# Study Guide: An Antibody Fv Against an Amycolatopsis Oxidoreductase

Target, an oxidoreductase from Amycolatopsis: MNRLGVEPSGTGFLDWTIDGVALRSLVPAEQRTPLFLDDELWREAAVGTLRRLLGGLPGDFDDGRVALLVCPQCGDLGCGAYSVEVVFGDDVVEWRAFGWQTDYEPFDDPEEYRFTGARFERMAYETLLGDLLSNYRA

Starting binder, an antibody Fv (H: heavy chain, L: light chain, each numbered sequentially): VH: EVQLVESGGGLVQPGGSLRLSCAASGFTKKGGPIHWVRQAPGKGLEWVAVVFQRSGYTNYADSVKGRFTISADTSKNTAYLQMNSLRAEDTAVYYCSRYKRRRDYGLSYWGQGTLVTVSS VL: DIQMTQSPSSLSASVGDRVTITCRASQDISNRLAWYQQKPGKAPKLLIYSADKLKSGVPSRFSGSRSGTDFTLTISSLQPEDFATYYCQQSDDYSGLITFGQGTKVEIK

Predicted structure:
């Protein structure tokens, strides 16, 4: 089982961590970030992402996949994002098939990455994301 | 087959306005950035503007900022370029263009272009 | 902003010659460079994308290469139909900004 976490990026964003390792350090050097900001511009987007990762909203993409890392300037999926399939089991939540995606191309698994997916204990996953979500006033 | 068709070009006096359209067909999905690129007679290619269809995020070349507005109607698969306060140096063939894949970083789809002439 | 310096501005060559056109980026752009061919009265046509990848249907005599911020389009054996103007173009990874080189007119002797 993998352990999901977050850490400060030093730029006003939070990074996802997988087993204590920053997710962005495991992917190509393209500049994409999680949507975790202090200001109101990004707060609604961050809340939306957390709800999608908890299964409370439809995914970002037509195939149901969720964007984990997005363009920090525009946030538009047409600029390109790194996405996962989120699969809920009874005791496990799985992130599958990490890859690059836009909203106007078929998802192709374009390259092998050091990170391709993870499996999390469902209670720990939901607790972390619930705590993050409670930090935002909707 | 994927096609882009520009329309709305013509003759206009300095200070006037025109609205260009870029109609897309043959695309399976309606998202993604749409670009305008222009070419003055006998000159090179000049990028003008981009719109990201779903968010409405836009960007412009400095030479047109404040005078041109790019927009998109995703339901009609059409982008628009509203050109105001036109000047003689805006005389050009205007192309719309799109990526096939964002990370190719190459514009695979081009329309035939529409001519805008700004002359007294 | 990123500038693309393309050279030469024009050249004349014979059928069968090897032709080389270069572009230099003012800063690192990774592999985010494309090459286009344009014939009079026509829209540009994509030849090379991602610096060195040949677009489907483009003849194999065309190739692209990168060394740092220097990019090269090569035509290994010039053909009569290769009379055209060639442009390089960079893409920004974020903003949708694009910059074209000034172009190279290739004339057949």

Every structure and outcome below is computed, not measured: a structural model considers these effects likely, but no experiment has confirmed them.

## 1. H:Tyr57 to Phe with H:Arg102 to Leu

Problem: One change falls in CDR-H2 and the other in CDR-H3. How does this double mutant compare with the parent sequence?

Solution: Predicted binding is weaker. H:Tyr57 rests against target Cys74, and Phe57 reaches Gln73 as well. H:Arg102 lies against Cys79, close to the like-charged target Arg32; Leu102 keeps Cys79 and adds Trp100, and the backbone hydrogen bonds to Tyr104 and Glu105 persist. H:Arg103 even gains a salt bridge with Glu111. These contacts do not explain the loss, and the two changes cannot be separated. The parent sequence stays.

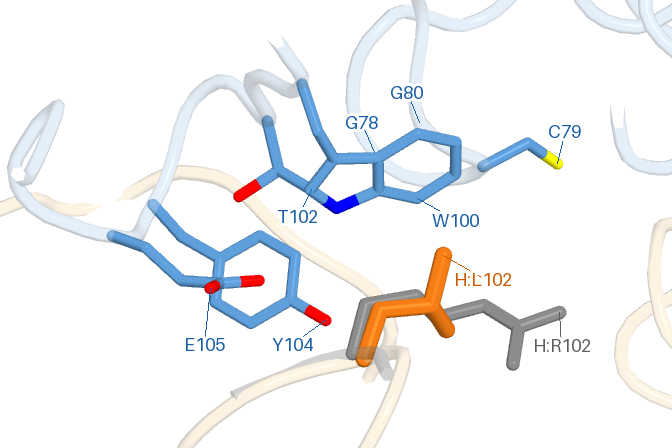
Close-up of H:Arg102 to Leu, with the old side chain gray, the new one orange, and target residues including Cys79, Trp100 and Tyr104 blue. Dashes in these pictures mark polar contacts in a single prediction; a bond that most other predictions lack is treated as absent in the text.

## 2. H:Gly31 to Gln with H:Arg102 to Tyr

Problem: CDR-H1 receives a longer polar side chain while CDR-H3 swaps a charge for an aromatic ring. Does the pair help?

Solution: The pair is predicted to be harmful. Gln31 makes only slight contact with target Tyr104, much as Gly31 does with Asp103 and Tyr104. Tyr102 still lies against Cys79, but its backbone keeps only the hydrogen bond to Glu105, losing the one to Tyr104. A new salt bridge from H:Lys30 to Asp62 evidently does not compensate. Which change costs more is unknown, and the parent sequence stays.

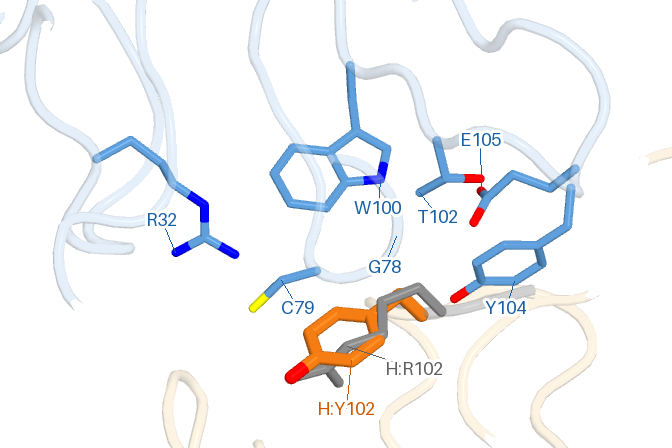
Close-up of H:Arg102 to Tyr, with target residues including Arg32, Cys79, Trp100 and Glu105.

## 3. H:Phe52 to Pro

Problem: An aromatic residue of CDR-H2 becomes a small, rigid one. What does the model expect?

Solution: This mutant is far less likely to bind, by the model. H:Phe52 lies against target Asp76, Gly78 and Cys79. With Pro52, the model cannot place the binder reliably, so no new contacts can be read. Proline lacks the broad aromatic surface of Phe, which probably contributes to the loss. The parent sequence is kept.

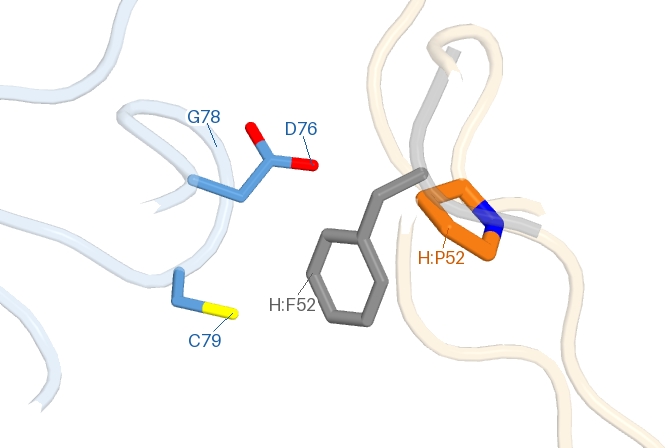
Close-up of H:Phe52 to Pro, with target Asp76, Gly78 and Cys79.

## 4. H:Phe52 to Tyr

Problem: At the same CDR-H2 position, the ring is now retained and a hydroxyl added. Does that matter?

Solution: The change is predicted to be harmless, with binding about equal to the parent's. Tyr52 touches the same three target residues as Phe52: Asp76, Gly78 and Cys79. The likely reason is that the aromatic ring is preserved, while the hydroxyl brings no new contact. With nothing gained, Phe52 remains in the parent sequence.

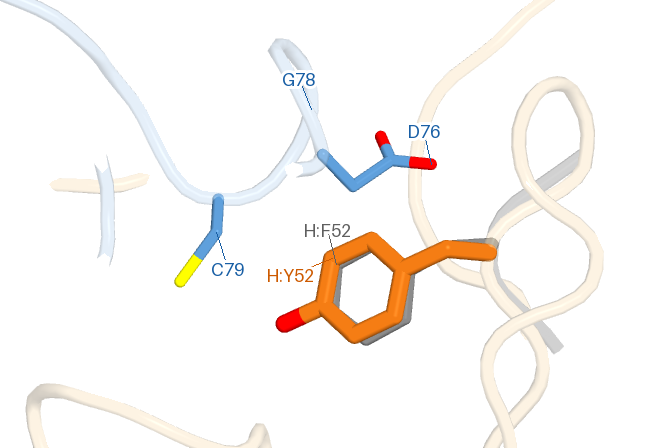
Close-up of H:Phe52 to Tyr, with target Asp76, Gly78 and Cys79.

## 5. H:Gly31 to Tyr with H:Phe52 to Arg

Problem: CDR-H1 gains a ring, and CDR-H2 trades its ring for a positive charge. Is this a good exchange?

Solution: The calculation disfavors it. Tyr31 now rests against target Asp103, which Gly31 only grazes. Arg52 keeps Asp76 and Cys79 but gives up Gly78, and H:Lys29 loses its hydrogen bond to the backbone of Glu105. A positive charge near Asp76 might look attractive, yet it does not rescue the pair. The separate effects are unresolved, and neither change is carried forward.

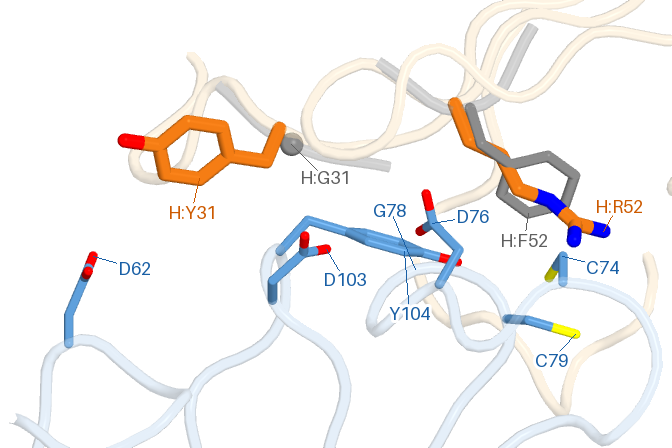
Close-up of H:Phe52 to Arg and H:Gly31 to Tyr, with target residues including Asp76, Cys79, Asp103 and Tyr104.

## 6. L:Tyr94 to Leu

Problem: In CDR-L3, an aromatic side chain gives way to a smaller aliphatic one. Which does the model prefer?

Solution: Predicted binding is stronger with Leu94. Both side chains lie against the same target residues, Gln31, Cys71, Pro72 and Gln73, while neighboring L:Asp93 gains a hydrogen bond to Gln31. A compact, greasy side chain may simply suit this patch better, though the unchanged contacts do not prove it. L:Leu94 joins the parent sequence.

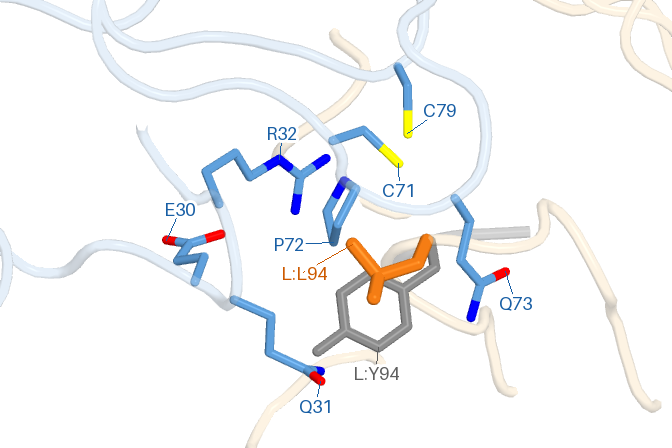
Close-up of L:Tyr94 to Leu, with target residues including Gln31, Cys71, Pro72 and Gln73.

## 7. H:Gly31 to Ser with H:Tyr57 to Asn

Problem: A small hydroxyl side chain enters CDR-H1, and CDR-H2 loses an aromatic ring. What follows?

Solution: Predicted binding is much weaker. In the current parent, H:Tyr57 hydrogen-bonds to target Gln73 and rests against Gln73 and Cys74; Asn57 retains only Cys74. Ser31 makes only light contacts. H:Arg102 also loses its hydrogen bond to the backbone of Cys79, while L:Asp93 gains a salt bridge with Arg32. The smaller Asn57 side chain probably contributes, but the pairing prevents a firm verdict. The parent sequence stands.

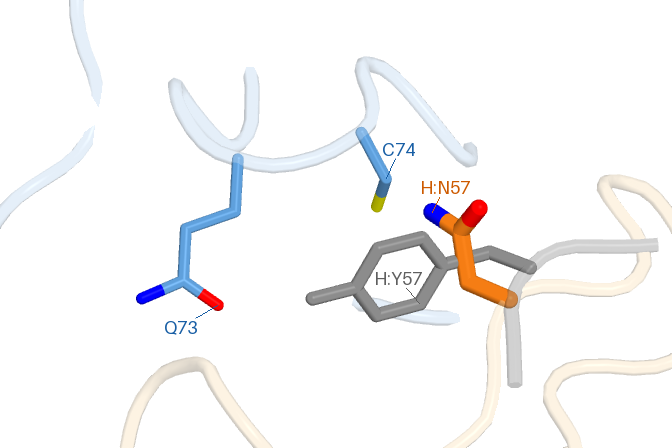
Close-up of H:Tyr57 to Asn, with target Gln73 and Cys74.

## 8. H:Gly31 to His with H:Ser55 to Asn

Problem: CDR-H1 receives an imidazole, and CDR-H2 exchanges a hydroxyl for an amide. How does the mutant fare?

Solution: The calculation favors it. His31 hydrogen-bonds to target Asp103 and rests against it, where Gly31 offers little. Asn55 gives up the side-chain hydrogen bond to Asp76 but forms one to the backbone of Cys74, keeping its own backbone bond to Asp76. H:Arg103 also gains a salt bridge with Asp108. A polar side chain facing acidic Asp103 is a plausible benefit, but credit cannot be divided. Both changes enter the parent sequence.

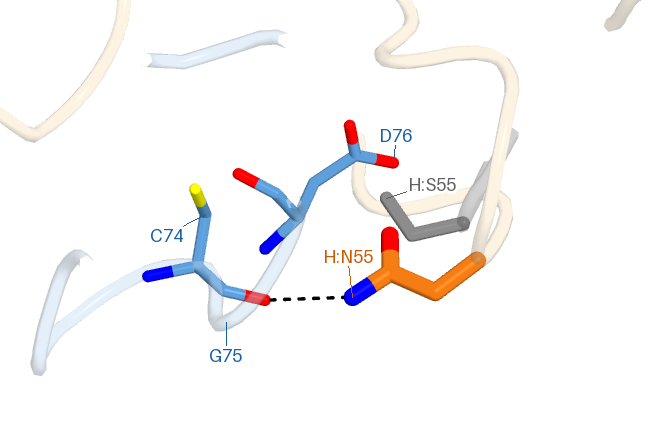
Close-up of H:Ser55 to Asn, with target Cys74, Gly75 and Asp76.

## 9. H:Arg101 to Asn

Problem: One of several positive charges in CDR-H3 is removed. Is it needed?

Solution: The change is predicted to be neutral. Arg101 and Asn101 both rest against target Glu105, and H:Arg102 additionally touches Tyr104 in the mutant. Despite the acidic neighbor, a full positive charge here seems dispensable, perhaps because Arg101 forms no salt bridge in the model. The parent sequence keeps Arg101.

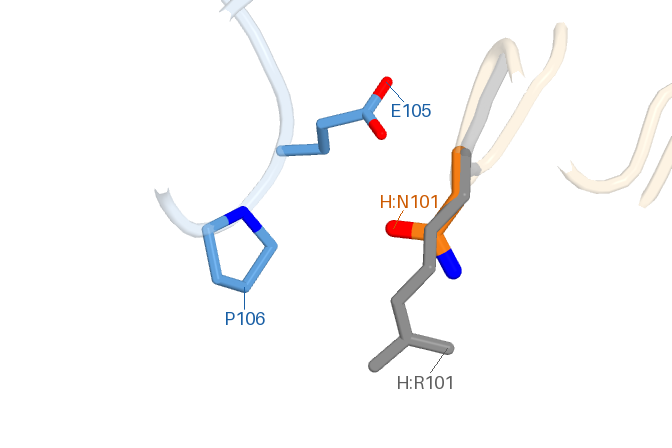
Close-up of H:Arg101 to Asn, with target Glu105 and Pro106.

## 10. H:Lys100 to Asn with H:Arg102 to Tyr

Problem: Two positive charges leave CDR-H3 together. Can the loop tolerate it?

Solution: This mutant is far less likely to bind, by the model. H:Lys100 only skims target Tyr104 and Glu105, whereas H:Arg102 touches Cys79 and Trp100, hydrogen-bonds to the backbone of Cys79, and uses its own backbone to bond Glu105. No reliable placement emerges for the mutant, so its contacts cannot be compared. Losing Arg102's interactions may matter, but the changes are not separated. The parent sequence stays.

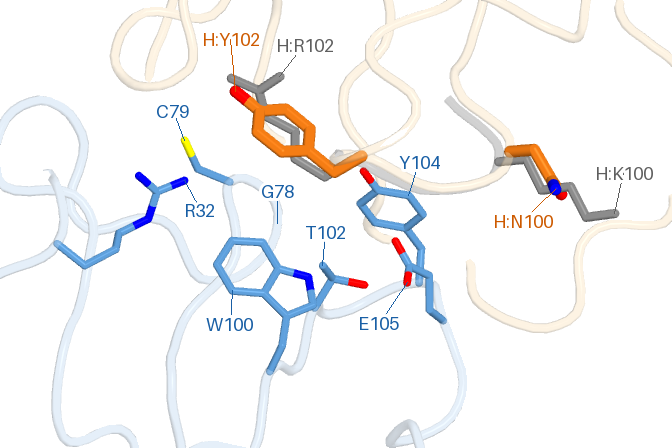
Close-up of H:Arg102 to Tyr and H:Lys100 to Asn, with target residues including Cys79, Trp100, Tyr104 and Glu105.

## 11. H:Arg54 to Trp

Problem: A positive side chain in CDR-H2 becomes a large, neutral aromatic one. What is the effect?

Solution: The change is predicted to be severely harmful. H:Arg54 forms a salt bridge with target Asp103, hydrogen-bonds to the backbone of Asp60, and touches Asp76 and Leu77. The model finds no dependable placement with Trp54. Tryptophan has no positive charge to pair with Asp103, a likely part of the cost. Arg54 remains.

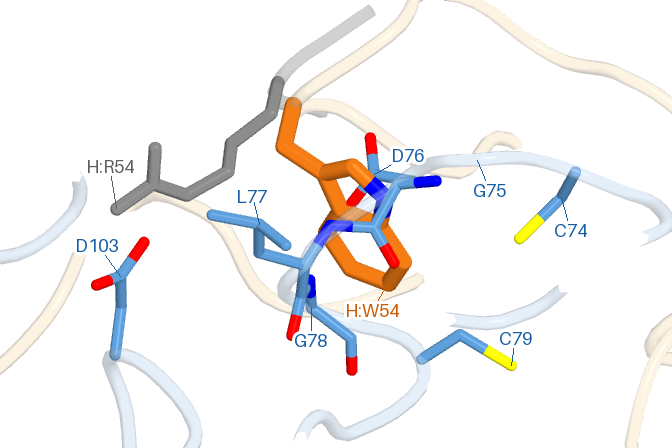
H:Arg54 to Trp, the variant laid onto the earlier design's pose, with target residues including Asp76, Leu77 and Asp103.

## 12. H:Arg102 to Lys with L:Leu94 to Asp

Problem: CDR-H3 keeps its charge in a different side chain, while CDR-L3 swaps a hydrophobic residue for an acid. Does the mutant hold up?

Solution: Predicted binding is much weaker. Lys102 retains target Trp100 but loses Cys79, including the hydrogen bond to its backbone. Asp94 touches only Gln73, abandoning Gln31, Cys71 and Pro72. An acid probably suits that largely uncharged patch poorly, although Lys102 may share the blame. The parent sequence is unchanged.

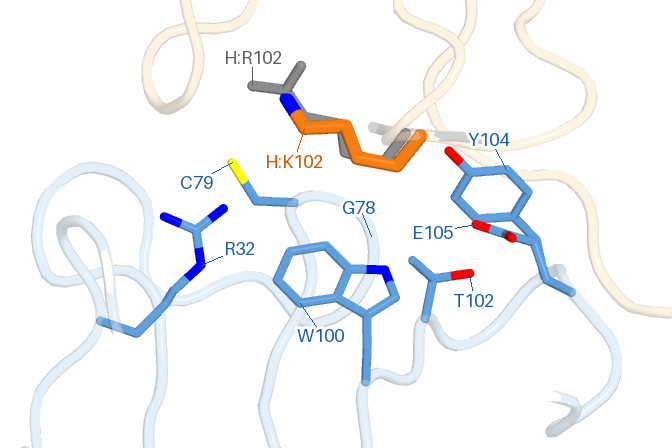
Close-up of H:Arg102 to Lys, with target residues including Arg32, Cys79, Trp100 and Tyr104.

## 13. H:Lys100 to Val

Problem: A charged CDR-H3 residue at the edge of the interface becomes hydrophobic. Is the position permissive?

Solution: The calculation strongly disfavors the change. Yet Lys100 and Val100 both make only faint contact with target Tyr104 and Glu105, so the contacts do not account for the size of the loss. Little contact, evidently, does not mean freedom to change. Lys100 stays.

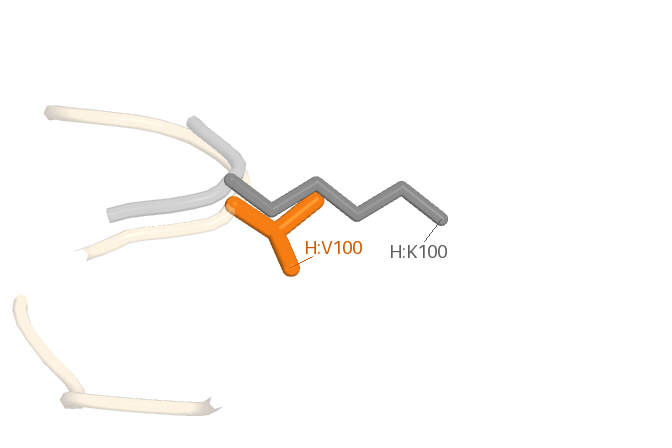
Close-up of H:Lys100 to Val, where no target residue is close enough to be drawn.

## 14. H:Gly32 to Leu with H:Asn55 to Thr

Problem: CDR-H1 gains bulk, and CDR-H2 replaces an amide with a hydroxyl. Is the result better?

Solution: The pair is predicted to be highly harmful. Leu32 does rest against target Tyr104, and Thr55 hydrogen-bonds to Asp76, but the bond from Asn55 to the backbone of Cys74 disappears. Elsewhere, H:Arg103 loses its salt bridge with Asp108 and H:Tyr105 its hydrogen bond to Glu30. Added bulk at Gly32 may disturb the fit; the pair leaves this open. The parent sequence remains.

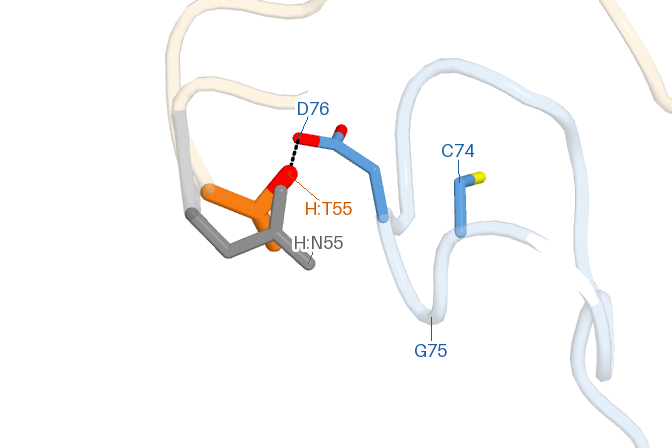
Close-up of H:Asn55 to Thr, with target Cys74, Gly75 and Asp76.

## 15. H:His31 to Asn with L:Asp93 to Trp

Problem: CDR-H1 loses its imidazole, and an acid in CDR-L3 becomes a large ring. What does the model say?

Solution: Predicted binding is weaker. Asn31 still touches target Asp103 but no longer hydrogen-bonds to it. Trp93 gains contact with Glu30 and Gln31, keeps the hydrogen bonds to Gln31 and Arg32, and removes an acid from beside Glu30. The lost bond to Asp103 may outweigh these gains, but the effects are not isolated. Neither change is adopted.

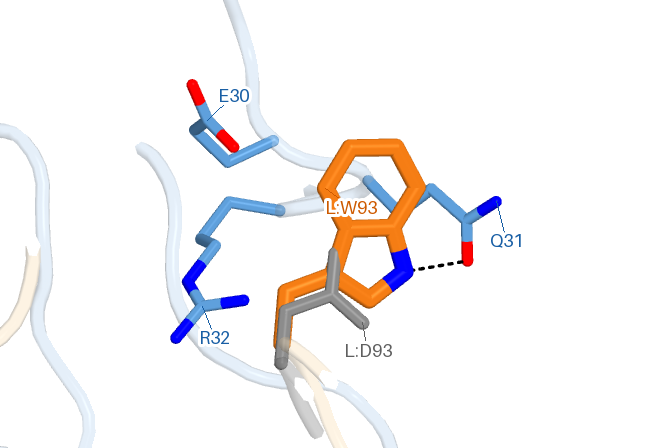
Close-up of L:Asp93 to Trp, with target Glu30, Gln31 and Arg32.

## 16. H:Gly32 to Val with H:Arg54 to His

Problem: CDR-H1 gains a branched side chain, and CDR-H2 a shorter basic one. Can the interface absorb both?

Solution: This mutant is far less likely to bind, by the model. Gly32 only brushes target Tyr104, while Arg54 holds its salt bridge with Asp103 and its hydrogen bond to the backbone of Asp60. No trustworthy placement is found for the mutant. Histidine's shorter reach may forfeit Arg54's contacts, but Val32 could also be responsible. The parent sequence stays.

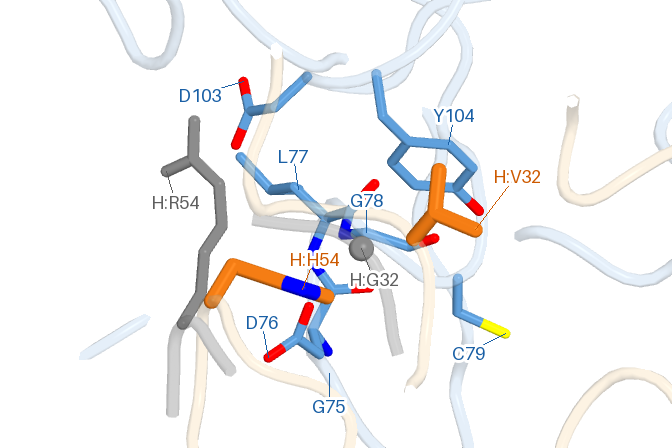
H:Arg54 to His and H:Gly32 to Val, the variant laid onto the earlier design's pose, with target residues including Asp76, Asp103 and Tyr104.

## 17. H:Arg103 to Thr

Problem: A long, charged CDR-H3 side chain becomes short and neutral. What is the consequence?

Solution: The change is predicted to be very harmful. H:Arg103 forms a salt bridge with target Asp108 and rests against Glu30 and Trp100; Thr103 keeps only Trp100. H:Tyr57 also loses its contact with Gln73. Removing a positive charge that pairs with an acid is the likely main cost. Arg103 is retained.

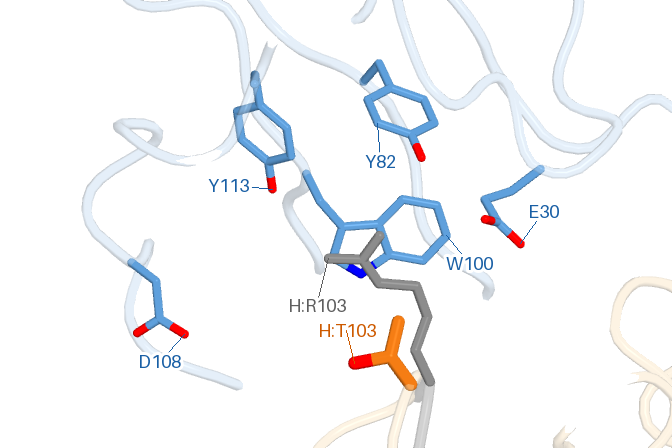
Close-up of H:Arg103 to Thr, with target residues including Glu30, Trp100 and Asp108.

## The best design

The overall best carries three changes from the start: H:Gly31 to His, H:Ser55 to Asn and L:Tyr94 to Leu. Its predicted binding is stronger than the starting design's.

Final binder: VH: EVQLVESGGGLVQPGGSLRLSCAASGFTKKHGPIHWVRQAPGKGLEWVAVVFQRNGYTNYADSVKGRFTISADTSKNTAYLQMNSLRAEDTAVYYCSRYKRRRDYGLSYWGQGTLVTVSS VL: DIQMTQSPSSLSASVGDRVTITCRASQDISNRLAWYQQKPGKAPKLLIYSADKLKSGVPSRFSGSRSGTDFTLTISSLQPEDFATYYCQQSDDLSGLITFGQGTKVEIK

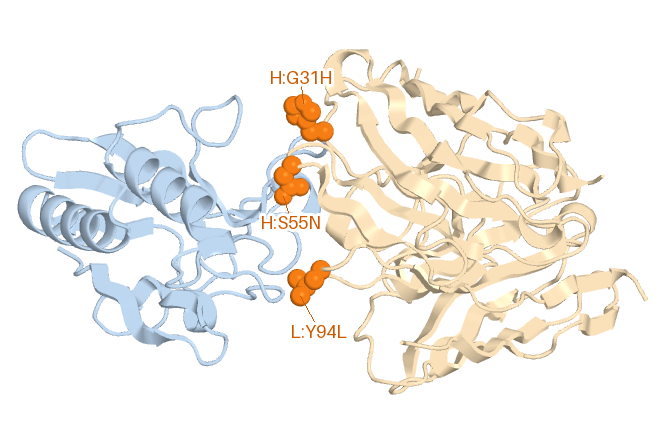
The whole final complex, target pale blue and binder pale orange, with the side chains that differ from the start as orange spheres.

## What this target wants from a binder

The predictions favor positive side chains facing the target's acids. H:Arg54 pairs with Asp103 and H:Arg103 with Asp108, and replacing either with a neutral residue alone is costly. H:Arg101 is the exception, tolerating Asn. H:Lys100 is best kept, though its contacts do not say why.

H:52 calls for an aromatic ring: Phe and Tyr serve equally, Pro fails, and Arg fares worse in a pair. L:94 favors Leu over Tyr beside Cys71 and Pro72; Asp there belongs to a much weaker pair.

Other lessons are less certain because changes came together. His at H:31 and Asn at H:55 are favored jointly, through Asp103 and the backbone of Cys74. Every replacement tried at H:Arg102 or H:Tyr57 accompanies a loss, as does added bulk at H:Gly32, so the predictions favor leaving all three alone.